The target is a DUF551 domain-containing protein.

Target sequence: MNWVSVNEALPESKDDSVLVCSVDGSKYDDNGFPEGGIDFVHIQDYFDDITAGLDENGNQLYTKRYIEMGITHWMYLPELPEDAK

Starting minibinder sequence: SLREARRILRRILARFPESFRRQVARFREIREADPGISNDEIAEILRREFPEHAREASRVRDWLKYLQ

In silico complex, binder last:
Amino acid sequence: MNWVSVNEALPESKDDSVLVCSVDGSKYDDNGFPEGGIDFVHIQDYFDDITAGLDENGNQLYTKRYIEMGITHWMYLPELPEDAK
Amino acid sequence: SLREARRILRRILARFPESFRRQVARFREIREADPGISNDEIAEILRREFPEHAREASRVRDWLKYLQ
């Protein structure tokens, strides 16, 4: 399996899900990303822009959920056999 | 490999919140009652039945694609 660093690339925005992990250790709940922690997340939920309030001048700020969750790596799952034609 | 991916997904299931497990159980109930229904249609039903967890319905659909 081939993990991709979020600093090298992000997954293509589409209606699908990927595996994610954090090599830095989890920054959230009991099921976070300590050594060997892996989660399964929807791409558009975690990697598309979300609003993050306004700056001092009233300009819209953006973040992405993967940043707030401390995700460092992701990978696509294999194609299912009927899709692998 | 698909085998490895399925093994990882089963391991992750134990960490999923209760709401996700309820949605998986409901997904299976809907499929059992209507075997011809598509996974996308079931996800729409889940979004209506669990509106506070609507973002999870797509993840449930995708998870069950691998581990039905």

All structures and binding outcomes here are computed predictions, and none has been measured in an experiment.

What happens if the first step makes two mutations, R61H and Y66L, in the binder's fourth helix?

Result: The variant is predicted to bind far more weakly, so the starting design remains the reference, the best so far, on which each step builds. Arg61 originally forms a salt bridge with target Asp15, while Tyr66 rests against target Leu77 and Leu80 and hydrogen-bonds to the backbone of Pro78. The variant cannot be placed reliably on the target, and this step cannot apportion the blame.

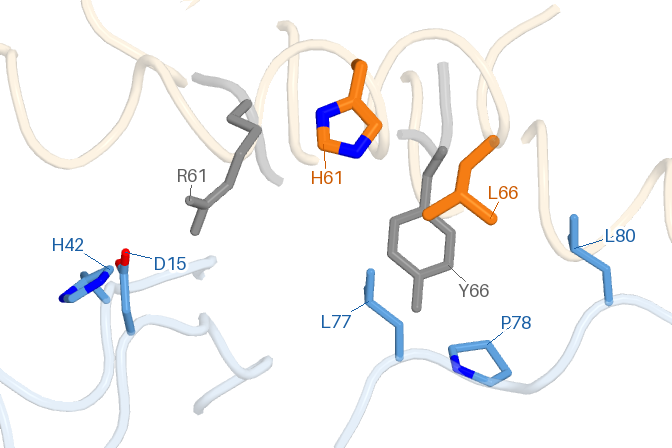
R61H and Y66L near target Asp15, Leu77, Pro78 and Leu80, with old side chains gray, new ones orange and target residues blue. Dashes in these pictures mark polar contacts in a single prediction; a bond that most other predictions lack is treated as absent in the text.

How does L64M, in the same helix, fare?

Result: Computed binding goes up, and L64M joins the reference. Neither leucine nor methionine keeps a steady hold on the target, though binder Arg59 gains a contact with target Val41. The benefit may be indirect, perhaps through how the helix settles.

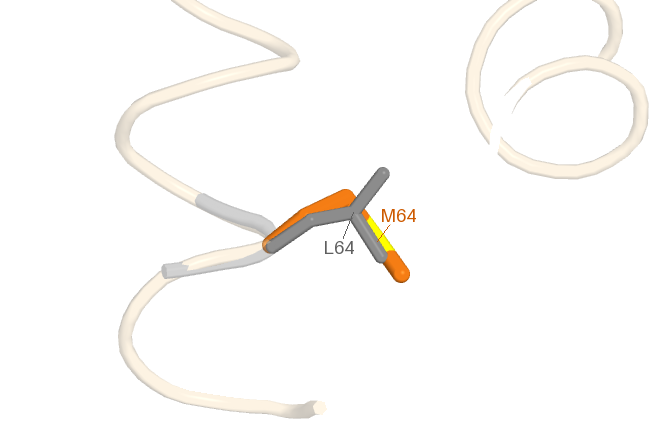
L64M, with no target residue near enough to draw.

What about I8V in the first helix together with R55G in the fourth?

Result: The pair ranks worse and is dropped. Val8 keeps isoleucine's contacts with target Leu19 and Ile38. Gly55 gives up a salt bridge to target Asp45, along with an approach to the like-charged target Arg65, and binder Arg59 leaves target Val41. Glycine may also loosen the helix, but neither mutation is tested alone.

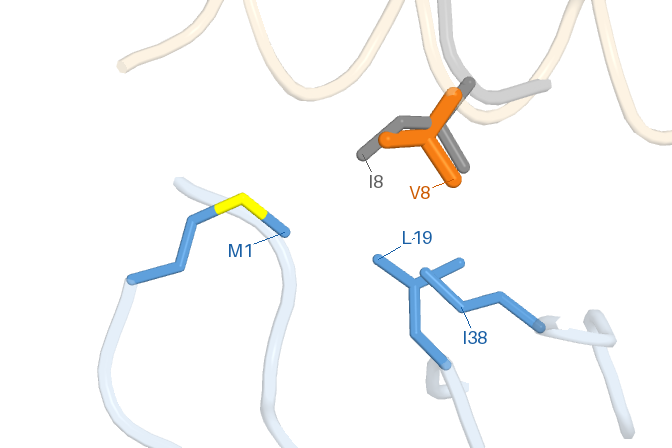
I8V beside target Met1, Leu19 and Ile38.

Does R15K, exchanging one positive side chain for another in the first helix, matter?

Result: Predicted binding is about the same, and the reference keeps Arg15. Both residues lie against target Pro34, suggesting that either long side chain can supply this contact.

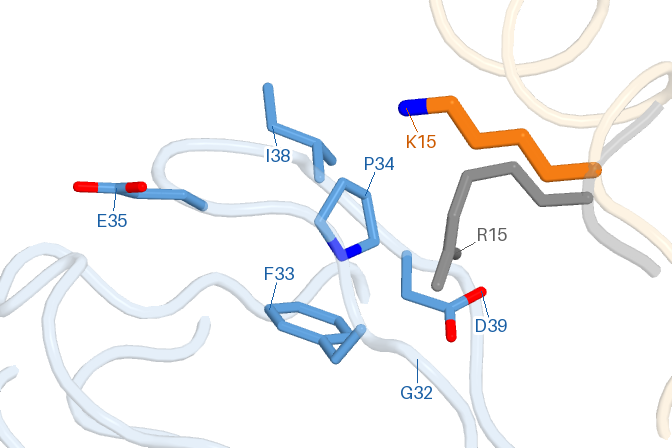
R15K near target Pro34, Glu35, Ile38 and Asp39.

What does D62H do in the fourth helix?

Result: It is computed to be strongly unfavorable and is discarded. Asp62 sits near the like charges of target Asp15 and Asp16, yet it fits against Asp16, Ser17 and Phe40 and hydrogen-bonds to both the backbone and side chain of Ser17. With histidine, no dependable binding arrangement emerges. Its bulky ring probably suits this polar site poorly, whatever repulsion it relieves.

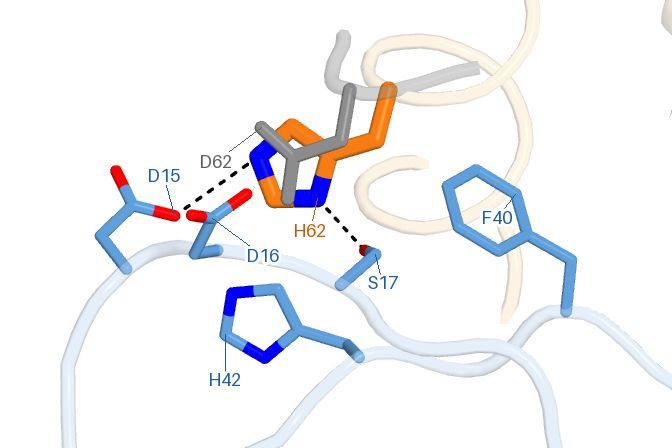
D62H among target Asp15, Asp16, Ser17, Phe40 and His42.

How does the complex respond to L9V in the first helix?

Result: Computed binding goes down, so Leu9 stays. Leucine reaches target Phe40 and Leu77, whereas valine only grazes Leu80. The binder shifts, gaining some contacts but parting its Ile8 from target Leu19 and its Ile12 from target Asp39. Valine seems too short to fill the same hydrophobic space.

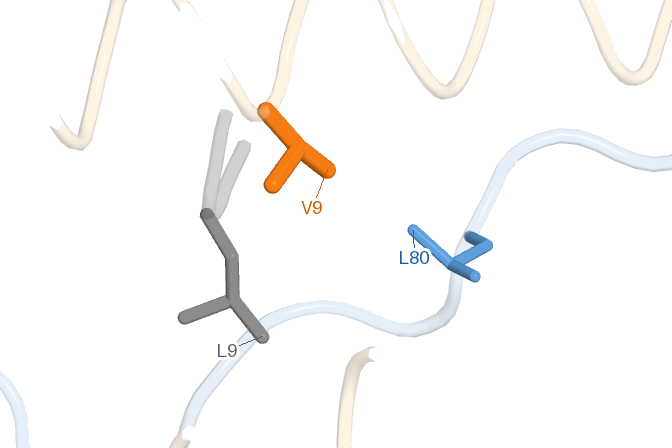
L9V near target Leu80, with the old binder overlaid on the new pose.

And W63M, in the fourth helix?

Result: This variant is predicted to bind more tightly and becomes the reference. Methionine meets target Phe40 as tryptophan does, while binder Lys65 loses touch with target Leu80. A flexible side chain may fit the aromatic ring more comfortably, though the contacts alone do not explain the gain.

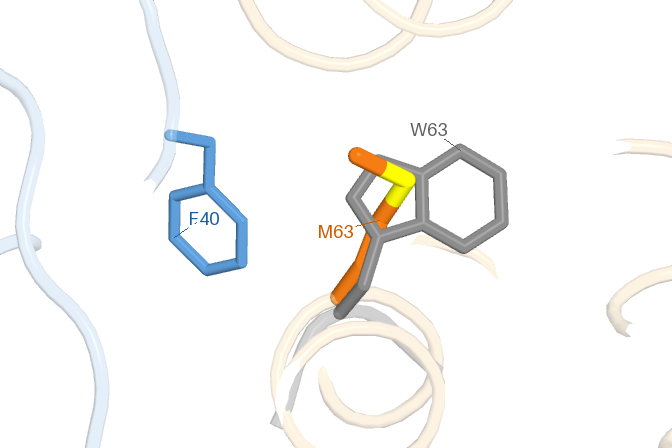
W63M beside target Phe40.

What happens when R61H is made by itself?

Result: It ranks far worse and is not kept. The salt bridge to target Asp15 disappears, and histidine finds no lasting partner. Binder Arg59 also loses its bridge to target Asp39, and binder Glu4 leaves target Met1. Shorter and mostly uncharged, histidine apparently cannot stand in for arginine. This could account for the first step's outcome, leaving the effect of Y66L unknown.

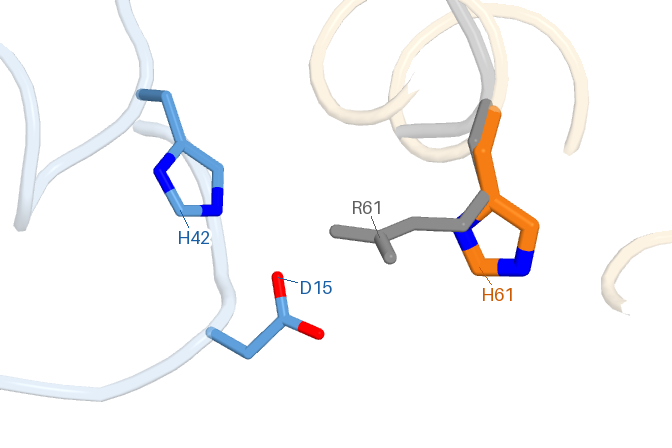
R61H near target Asp15 and His42.

What follows from R59D, a charge reversal in the fourth helix?

Result: It is predicted to destabilize the complex greatly, so Arg59 stays. Arginine pairs with target Asp39, hydrogen-bonds to the backbone of Phe40 and lies along Phe40 and Val41. The variant has no trustworthy placement, plausibly because aspartate lacks that reach and brings negative charge toward an acidic residue.

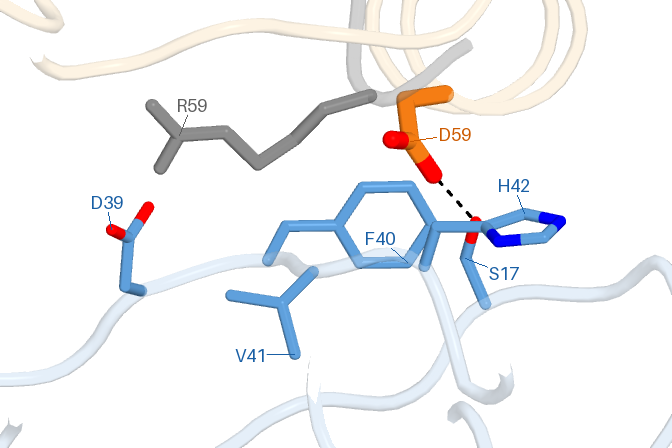
R59D near target Asp39, Phe40, Val41 and His42.

How do A5E in the first helix and R61P in the fourth fare together?

Result: Computed binding falls steeply, and both are dropped. In the reference, Ala5 nestles against target Pro78 and Arg61 pairs with target Asp15; the variant's position is too uncertain to read contacts from. Glutamate may crowd a nonpolar spot, and proline removes the charge and can bend a helix, but their effects cannot be separated.

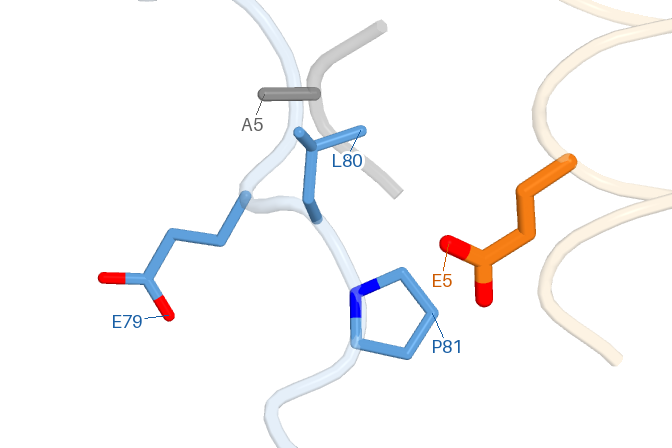
A5E near target Glu79, Leu80 and Pro81, with the old binder overlaid on the new pose.

What does S58E bring to the fourth helix?

Result: The ranking hardly moves, and Ser58 is retained. Glutamate touches target His42 just as serine does, so its extra length and charge appear to add little.

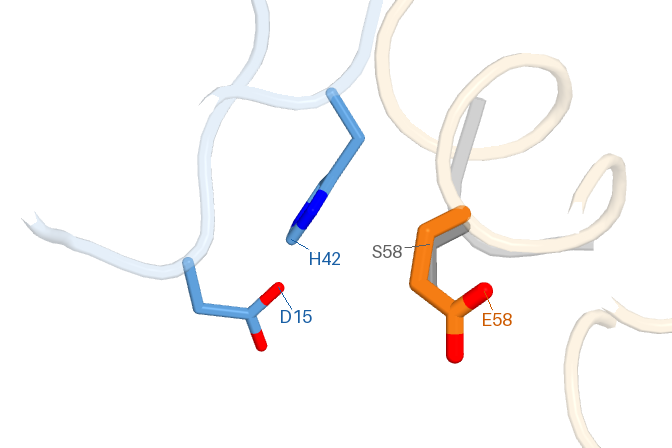
S58E beside target Asp15 and His42.

What if the first helix takes two asparagines, L9N and R15N?

Result: The pair is computed to be highly unfavorable and is set aside. In the reference, Leu9 contacts target Phe40, and Arg15 contacts target Pro34 and Glu35. No reliable complex is obtained for the variant. A polar group at hydrophobic position 9 is a plausible cause, although R15N may contribute.

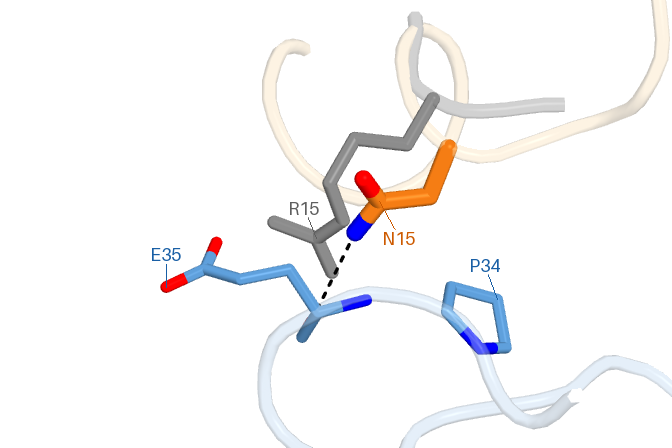
R15N near target Pro34 and Glu35, with the old binder overlaid on the new pose.

How about F16Q, in a binder loop, combined with R55K in the fourth helix?

Result: The combination is predicted to stabilize the complex, and both mutations enter the reference. Phe16 only brushes target Pro34, Asp39 and Phe40, and Gln16 brushes just Asp39. Arg55 touches target Asp45 near the like-charged target Arg65, whereas Lys55 has no steady contact. Binder Arg59 also loses its salt bridge to target Asp39. Less repulsion or a more polar loop might help, but the contacts offer no clear explanation, and neither mutation earns the credit alone.

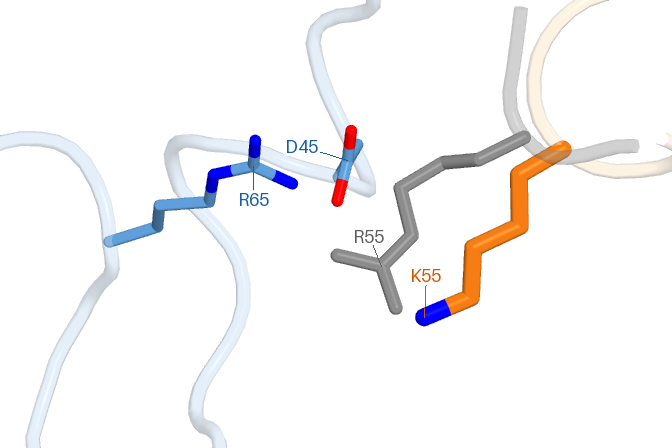
R55K near target Asp45 and Arg65.

What does a larger side chain, L9W, do in the first helix?

Result: The variant is predicted to bind much more weakly, and Leu9 stays. Tryptophan keeps the contact with target Phe40 and adds Leu77, but binder Leu2, Ala5 and Ile8 lose target Leu80, Pro78 and Leu19, respectively. Despite some new contacts elsewhere, the big ring may pry the helix away. Taken with L9V, this suggests a site sized for leucine.

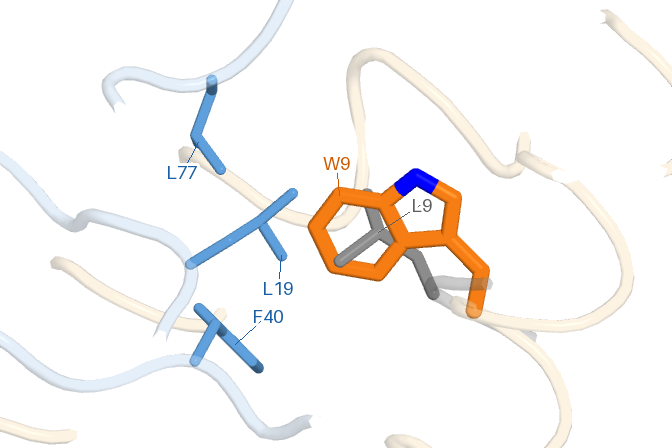
L9W among target Leu19, Phe40 and Leu77.

Does I8L, which moves a side-chain branch in the first helix, make a difference?

Result: Computed binding is essentially level, so Ile8 remains. Isoleucine sits against target Leu19, while leucine only skims Met1 and Leu19. Binder Gln16 gains a hydrogen bond to target Asp39, which may offset the looser packing.

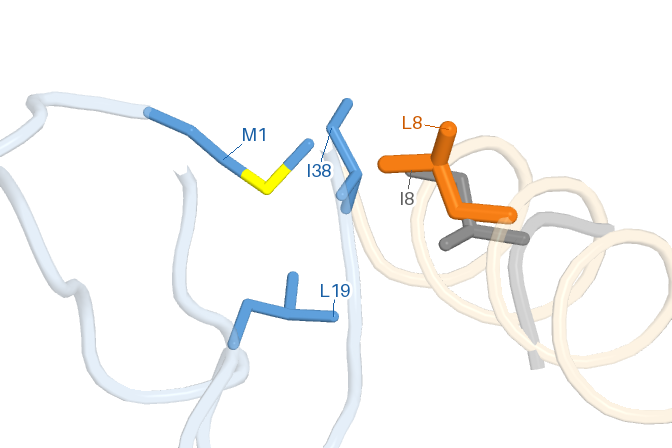
I8L beside target Met1, Leu19 and Ile38.

What comes of pairing E4K in the first helix with D62E in the fourth?

Result: The variant ranks about the same, and neither mutation is carried forward. Lys4 loses glutamate's contact with target Met1. Glu62 still fits against target Asp16, Ser17 and Phe40 but lacks the hydrogen bonds to Ser17, and binder Lys65 loses its bridge to target Asp16. Those bonds seem dispensable here, so their loss alone probably does not explain D62H.

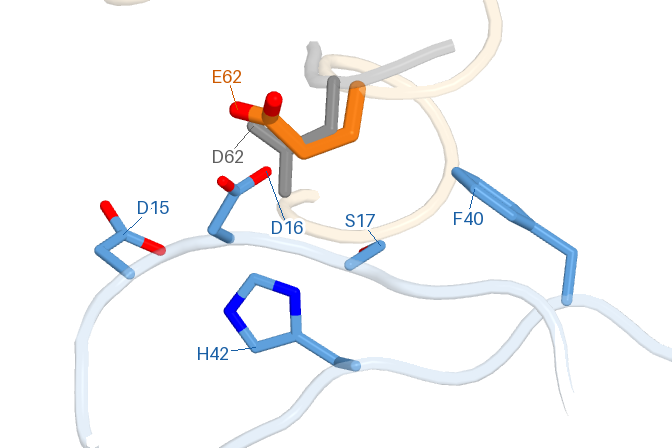
D62E among target Asp15, Asp16, Ser17, Phe40 and His42.

How does S58D fare in the fourth helix?

Result: Predicted binding is little changed, and the reference keeps Ser58. Aspartate preserves the contact with target His42 while approaching the like charge of target Asp15. As with S58E, the position appears to tolerate an acid without profiting from it.

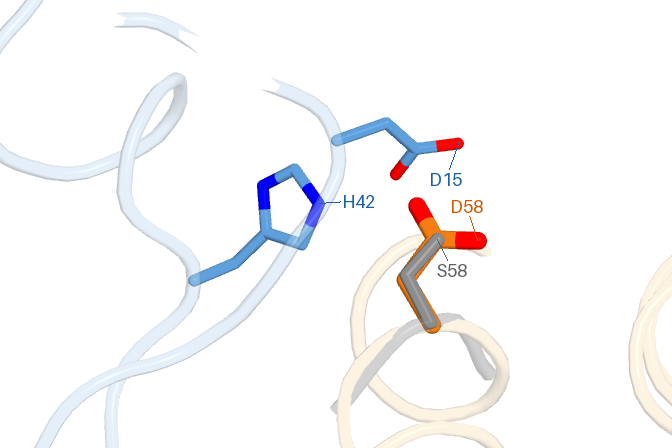
S58D beside target Asp15 and His42.

The best design of the series carries L64M, W63M, F16Q and R55K. It ranks far better than the start, and its interface is predicted with confidence.

Final sequence: SLREARRILRRILARQPESFRRQVARFREIREADPGISNDEIAEILRREFPEHAKEASRVRDMMKYLQ

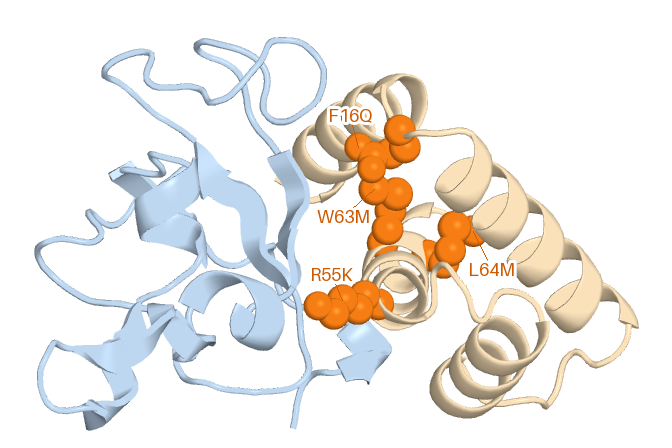
The final complex, with the target pale blue, the binder pale orange and side chains that differ from the start as orange spheres.

Against this target, the predictions favor a binder whose first and fourth helices cover the hydrophobic surface around target Phe40 and bring positive charges to the acidic residues nearby. The clearest preferences are for arginine at binder position 61, pairing with target Asp15; arginine at 59, holding the backbone of target Phe40; and leucine at 9, against that same phenylalanine. Methionine is favored over tryptophan at binder position 63 and over leucine at 64, while position 62 suits aspartate and, at least alongside E4K, glutamate.

Binder Leu2, Ala5, Ile8, Ile12 and Tyr66 complete the modelled packing, though their individual importance is less well established. There is room to vary binder position 58 among serine and the acids, position 15 between arginine and lysine, and position 8 between isoleucine and leucine. Gln16 and Lys55 are supported only as a pair. The predictions argue against shrinking or enlarging Leu9, reversing the charge at 59, and placing histidine at 61 or 62. Glycine or proline in the fourth helix and a polar residue at 9 also look risky, although each appears only alongside another mutation.